Student: The target is endoribonuclease YbeY from Lactobacillus johnsonii: MNNLDISFNDEVNFLKDSDKDWITWISNLLLSAKKEIHKENTQEMSINFVSSKKIHEINKKYRGKDRPTDVISFAIEDGLDEDFISAFSDDPDFVEDIGDLFLCPEVIKRHSVEYETGFNREFGYTLVHGYLHLNGYDHIEDDEAKVMFGIQGKVLREYGLPLHPDQENHGKQIH

The starting minibinder is: PPTVEELAAMLPEIEAEAERRIREVLEEDPGNTEEAIDIMIELRKEQIAVLFEMQRVAKEEAARQ

Structure prediction before any mutation:
Amino acid sequence: MNNLDISFNDEVNFLKDSDKDWITWISNLLLSAKKEIHKENTQEMSINFVSSKKIHEINKKYRGKDRPTDVISFAIEDGLDEDFISAFSDDPDFVEDIGDLFLCPEVIKRHSVEYETGFNREFGYTLVHGYLHLNGYDHIEDDEAKVMFGIQGKVLREYGLPLHPDQENHGKQIH
Amino acid sequence: PPTVEELAAMLPEIEAEAERRIREVLEEDPGNTEEAIDIMIELRKEQIAVLFEMQRVAKEEAARQ
């Protein structure tokens, strides 16, 4: 019904080096986001943990930005019309491949210190933010940003990642 | 020129080929995630190109109606 099938690739041993079951934690968080945006079909995606050097290389090669970042999304449906996507995703048996997230835990950690959010909150924000981008959400325009931030805030609050009201609208990087 | 249906039929073939390549890389060296990631990114670029072409063909057909 509302399955999210996540493939994990871990260049930096982020998952292995932790006592925390990050796979379960990530899966439950993103299922909550999936429910909030009312995606009824099964989705597939990948999550790839990479070094600052690797994410810098990806950013430069594929996005033309010569710097590291905390997350890069490769959204398969980016730029496609919603009506066109709906023609394929209305089938309950259709498994929708939405693309990939590349995450750099080193940069996420640095941002969590800078923003004073704590790693779990910053990591969760980055995951939900990236997931929403894979589903065609954007924050270029102010009204789009308000919708996206509203979804992110609700998902993170319900997942037990505390947000102060002033953190939902400022101090966050637009990725 | 290919139809929307013919283009759509390419998608599972593209995915299966990339999955095969990734599996081969990781079976030879489970730590070679760098090459597996590069294959994955190229797969996504190919899938995106096919989906954009499907959308273009579908819009042309609708415009003729």

Tutor: Every structure and binding effect we discuss is computed, not measured.

Student: The first step is Ile41Leu, in the binder's second helix. What happens?

Tutor: Ile41 sits against the target's Ile58, Tyr62, Phe74 and Phe102. Computed binding hardly moves. Leucine loses Ile58 but keeps the three aromatic rings, so it seems an adequate substitute in this hydrophobic patch. The starting design stays.

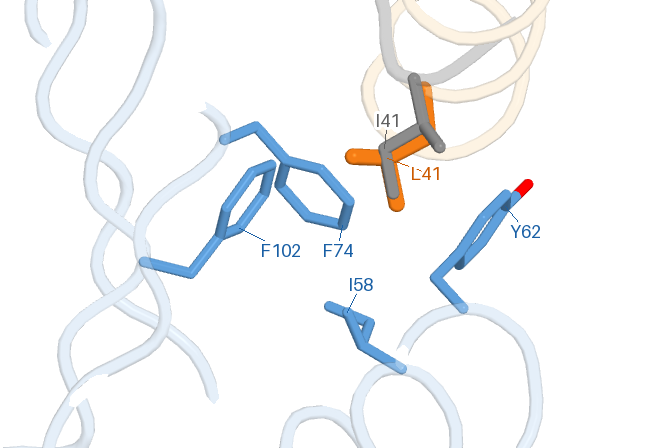
Ile41Leu beside target Ile58, Tyr62, Phe74 and Phe102, with the old side chain gray, the new one orange and target residues blue. These views use one predicted model apiece and draw its polar contacts as dashes; a bond that most other predictions lack is treated as absent in the text.

Student: What about Glu34Asp with Lys45Leu?

Tutor: Glu34 touches target Lys54 and lies near the like-charged Glu57, while Lys45 rests on target Tyr62. Computed binding goes up sharply, making this the best design so far. Asp34 forms backbone hydrogen bonds with target Glu11 and Lys54, despite nearby negative charges. Leu45 reaches target Phe74 as well as Tyr62, plausibly suiting those rings better than a charged lysine. Either swap could be responsible.

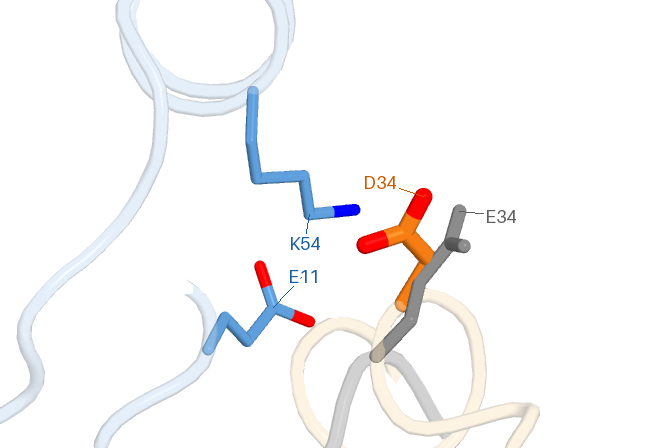
Glu34Asp with target Glu11 and Lys54.

Student: From there, how do Asp34Ala and Ile41Lys fare?

Tutor: Asp34 makes those hydrogen bonds, and Ile41 fills the hydrophobic patch. The predicted effect is strongly negative, and no reliable bound arrangement emerges. Burying a lysine's charge is a likely cost, though the alanine may contribute. Neither is kept.

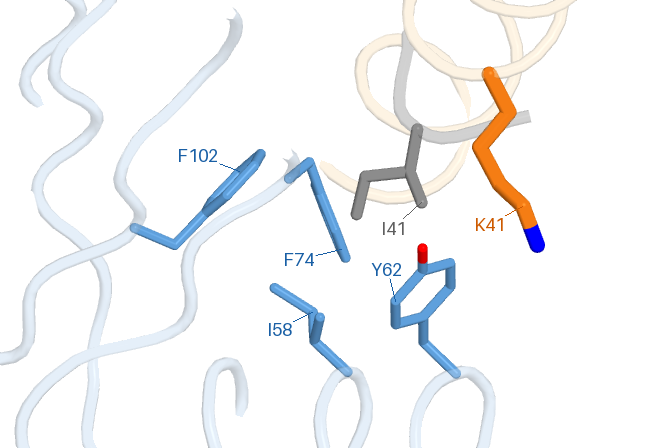
Ile41Lys among target Ile58, Tyr62, Phe74 and Phe102.

Student: And Met40Ile with Gln47Asp?

Tutor: Met40 leans on target Phe102, and Gln47 on target Ile76. The pair is expected to hurt badly and is dropped. Ile40 only grazes the target's Asn9, Asn48 and Phe102, while Asp47 has no lasting partner. The shorter side chains may simply lack the reach.

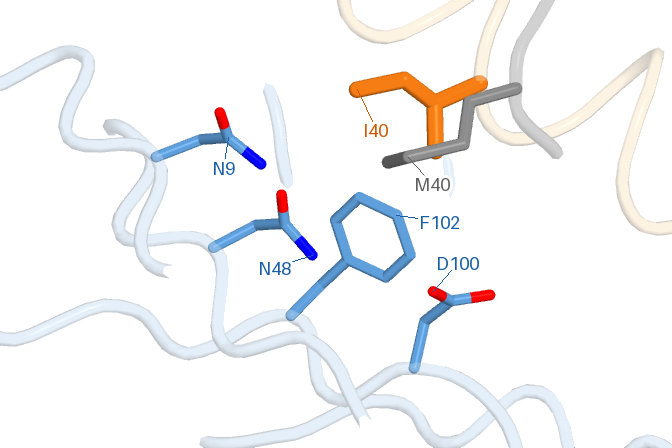
Met40Ile near target Asn9, Asn48, Asp100 and Phe102.

Student: What do Asp38Glu and Ile48Val do?

Tutor: Asp38 forms a salt bridge with target Lys54, and Ile48 covers target Ala75 and Ile76. Computed binding is about level, so neither carries forward. Glu38 pairs with target Lys61 instead, binder Asp34 trades its backbone hydrogen bonds for a salt bridge to Lys54, and Val48 retains Ile76. Gains and losses may cancel.

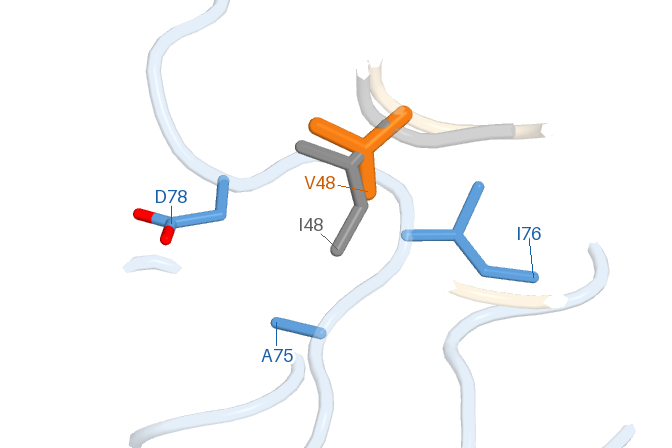
Ile48Val beside target Ala75, Ile76 and Asp78.

Student: How about Arg44Leu with Gln55Phe?

Tutor: Arg44 forms salt bridges with target Asp97 and Asp100. Gln55 lies against target Leu80, Asp81 and Phe84, hydrogen bonding to Asp81's backbone. This is expected to be a far weaker binder and is set aside. Its placement is uncertain, but neither new side chain can make those polar bonds, which probably matters.

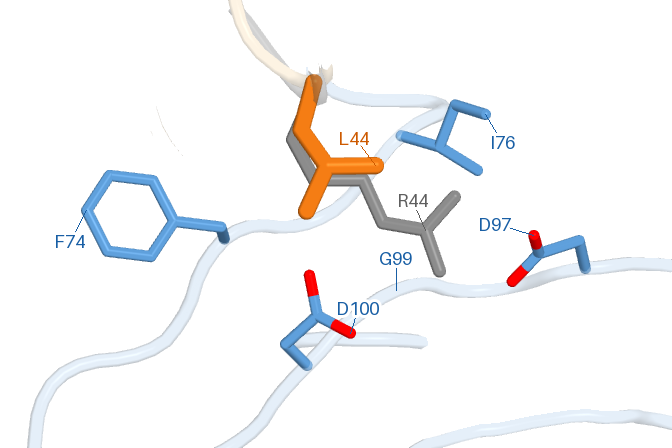
Arg44Leu, overlaid on the earlier design's pose, with target Phe74, Ile76, Asp97, Gly99 and Asp100.

Student: What if Asp34Arg comes with Met40Tyr?

Tutor: Asp34 bonds to target Glu11 and Lys54, and Met40 touches target Phe102. Computed binding goes down steeply, so both old residues stay. There is no trustworthy complex to inspect. A long, positive arginine might sit poorly beside Lys54, but this step cannot separate the swaps.

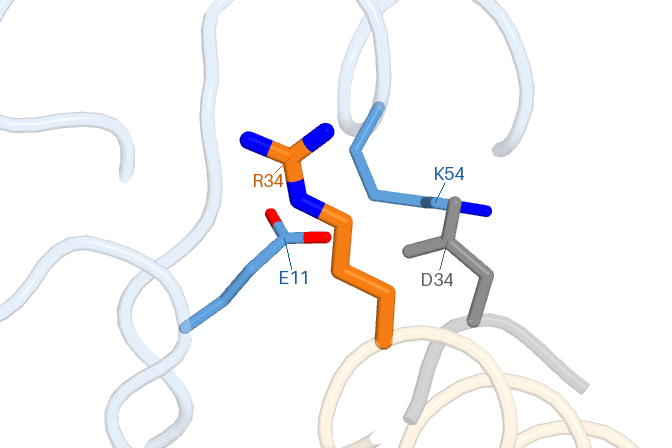
Asp34Arg with target Glu11 and Lys54.

Student: Farther along the helix, what about Phe52Gln and Met54Val?

Tutor: Phe52 rests on target Gly79, and Met54 on target Phe84. Together the swaps are expected to help, and both join the best design so far. Gln52 adds a hydrogen bond to the backbone of target Asp78, while Val54 keeps Phe84. An amide may suit that loop's backbone better than a ring does.

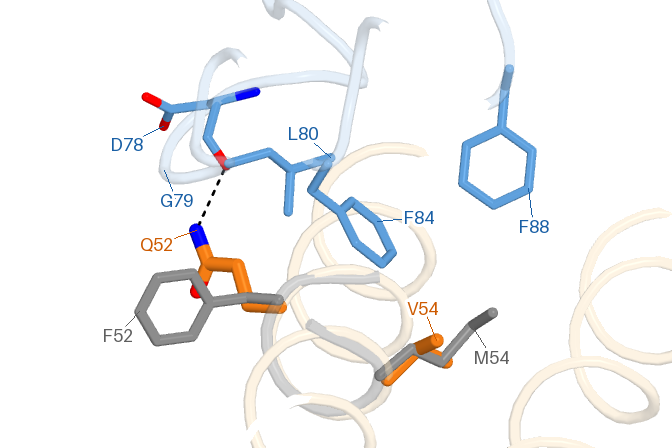
Phe52Gln and Met54Val with target Asp78, Gly79, Leu80, Phe84 and Phe88.

Student: What happens with Lys59Ala?

Tutor: Lys59 makes a salt bridge with target Asp81. The predicted effect is roughly neutral, and lysine stays. Alanine makes no consistent contact, suggesting the bridge adds little, as is common for charge pairs exposed to water.

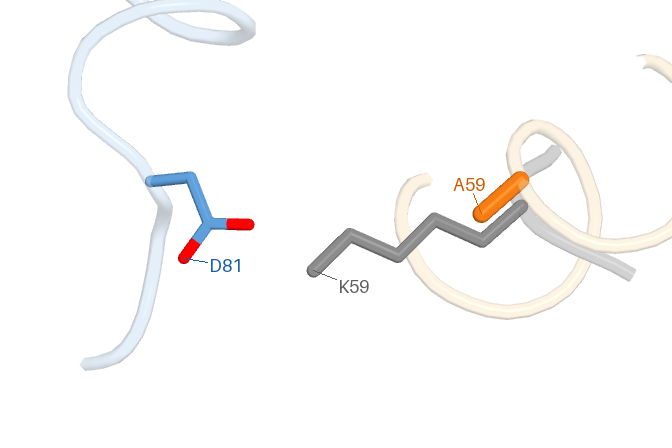
Lys59Ala with target Asp81.

Student: And Asp34Leu with Arg44Met?

Tutor: Asp34 engages target Glu11 and Lys54, while Arg44 pairs with target Asp97 and Asp100. Computed binding falls a long way, leaving no dependable picture of the complex, and the variant is discarded. Both swaps put hydrophobic side chains beside charged partners, so either could be costly.

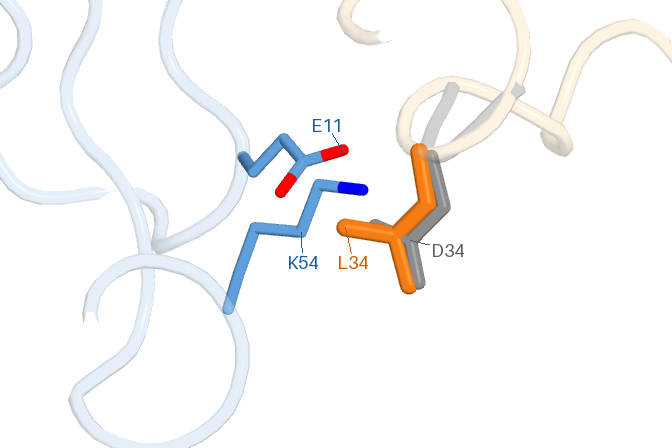
Asp34Leu, overlaid on the earlier design's pose, with target Glu11 and Lys54.

Student: How does Ile41Leu do alongside Gln55Lys?

Tutor: Ile41 occupies the aromatic patch, and Gln55 now hydrogen bonds to the backbones of target Gly79 and Asp81. The pair is expected to hurt greatly and is not kept. The binder cannot be placed with confidence. Since Ile41Leu alone is tolerated in the starting design, suspicion falls on lysine, which cannot both donate and accept hydrogen bonds as glutamine's amide does.

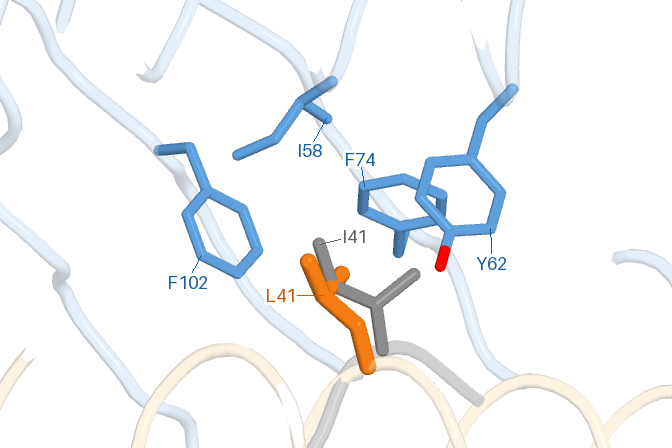
Ile41Leu among target Ile58, Tyr62, Phe74 and Phe102.

Student: What about Ile37Val?

Tutor: Ile37 touches target Glu11, Lys54 and Phe102. Computed binding is essentially unchanged, so isoleucine remains. Valine gives up Glu11 but keeps the other two, apparently preserving the packing that matters.

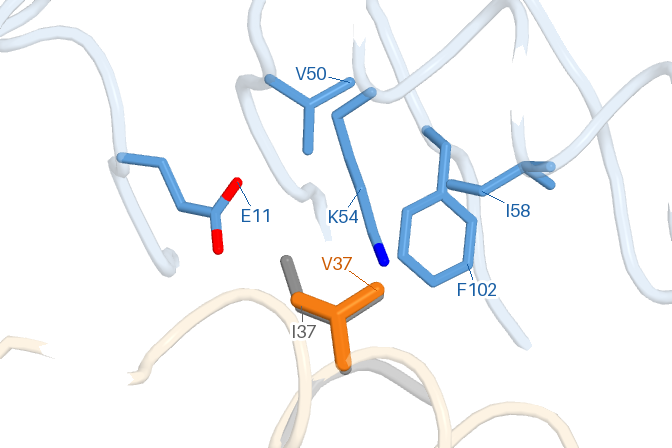
Ile37Val near target Glu11, Val50, Lys54, Ile58 and Phe102.

Student: And Met40Tyr by itself?

Tutor: Met40 still lies on target Phe102. The predicted effect is positive, giving a new best design so far. Tyr40 rests against target Asp100 and hydrogen bonds to it, so its reach and hydroxyl probably explain the gain. That points to Asp34Arg as the trouble in the earlier pairing, although the background differs.

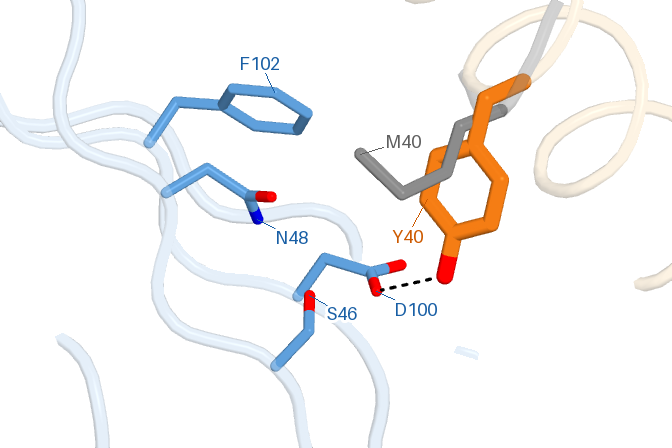
Met40Tyr with target Ser46, Asn48, Asp100 and Phe102.

Student: What comes of Ile37Glu with Gln52Thr?

Tutor: Ile37 meets target Glu11, Lys54 and Phe102, and Gln52 bonds to target Asp78's backbone. This is expected to be a much weaker binder, with no convincing docked position, so neither swap survives. Glutamate would bring negative charge near Glu11 and a hydrophobic ring, and threonine may be too short for the backbone bond.

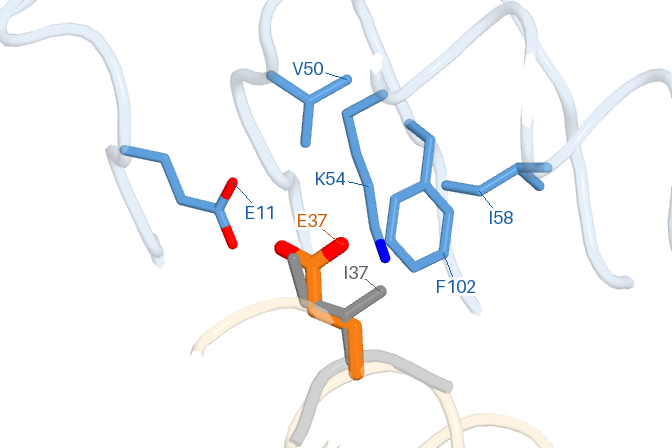
Ile37Glu near target Glu11, Val50, Lys54, Ile58 and Phe102.

Student: How about Arg44Ile with Val54Met?

Tutor: Arg44 touches target Ile76 and bridges to Asp97 and Asp100, while Val54 sits on target Phe84. Computed binding goes down, and the pair is dropped. Ile44 lies against target Phe74 and Asp100, and Met54 adds target Phe88. The new packing apparently cannot repay the lost salt bridges.

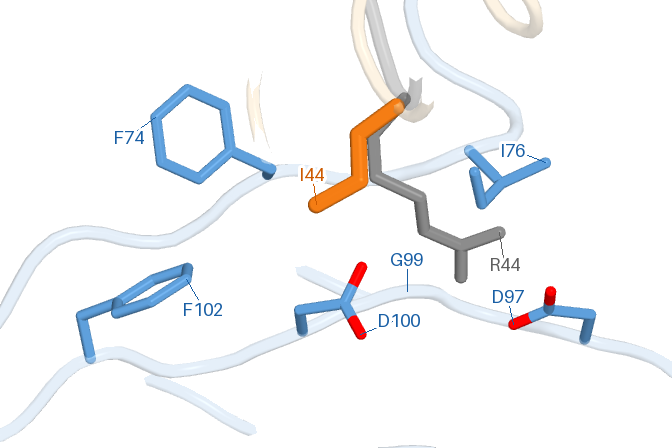
Arg44Ile with target Phe74, Ile76, Asp97, Gly99, Asp100 and Phe102.

Student: And Val54Met alone?

Tutor: Valine's partner is again target Phe84. Computed binding holds about steady, so valine stays. Here methionine merely brushes Phe84. This suggests that Arg44Ile drives the previous step's loss, and Phe52Gln the gain it shares with Met54Val.

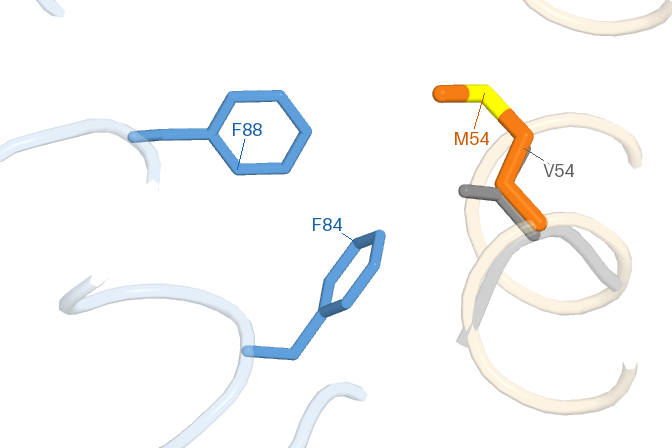
Val54Met beside target Phe84 and Phe88.

Student: Which design comes out best overall?

Tutor: The one carrying Glu34Asp, Met40Tyr, Lys45Leu, Phe52Gln and Met54Val, which is expected to be a far stronger binder than the start: PPTVEELAAMLPEIEAEAERRIREVLEEDPGNTDEAIDIYIELRLEQIAVLQEVQRVAKEEAARQ

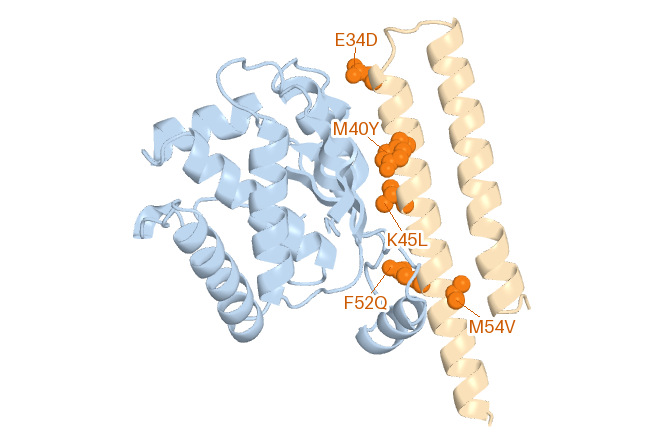
The final complex, with the target pale blue, the binder pale orange and side chains that differ from the start as orange spheres.

Student: So what does this target want from a binder?

Tutor: The predictions favor one helix that combines hydrophobic packing with well-placed polar groups. Binder positions 37, 41 and 45 suit aliphatic side chains against the patch around target Tyr62, Phe74 and Phe102, with position 48 covering target Ile76. Arg44 supplies positive charge to target Asp97 and Asp100, and Tyr40 offers the latter a hydroxyl. Gln52 and Gln55 present amides to the backbone of the target's Asp78 to Asp81 loop, while the short Asp34 fits beside target Lys54.

Conservative swaps at binder positions 37, 38, 41, 48 and 54 make little predicted difference, as does losing Lys59. The predictions argue against charge at 37 or 41, hydrophobic replacements for Arg44, shortening 40 and 47 together, replacing Gln55, and alanine, leucine or arginine at 34. Those warnings all come from paired swaps, so the blame on any single residue remains an inference.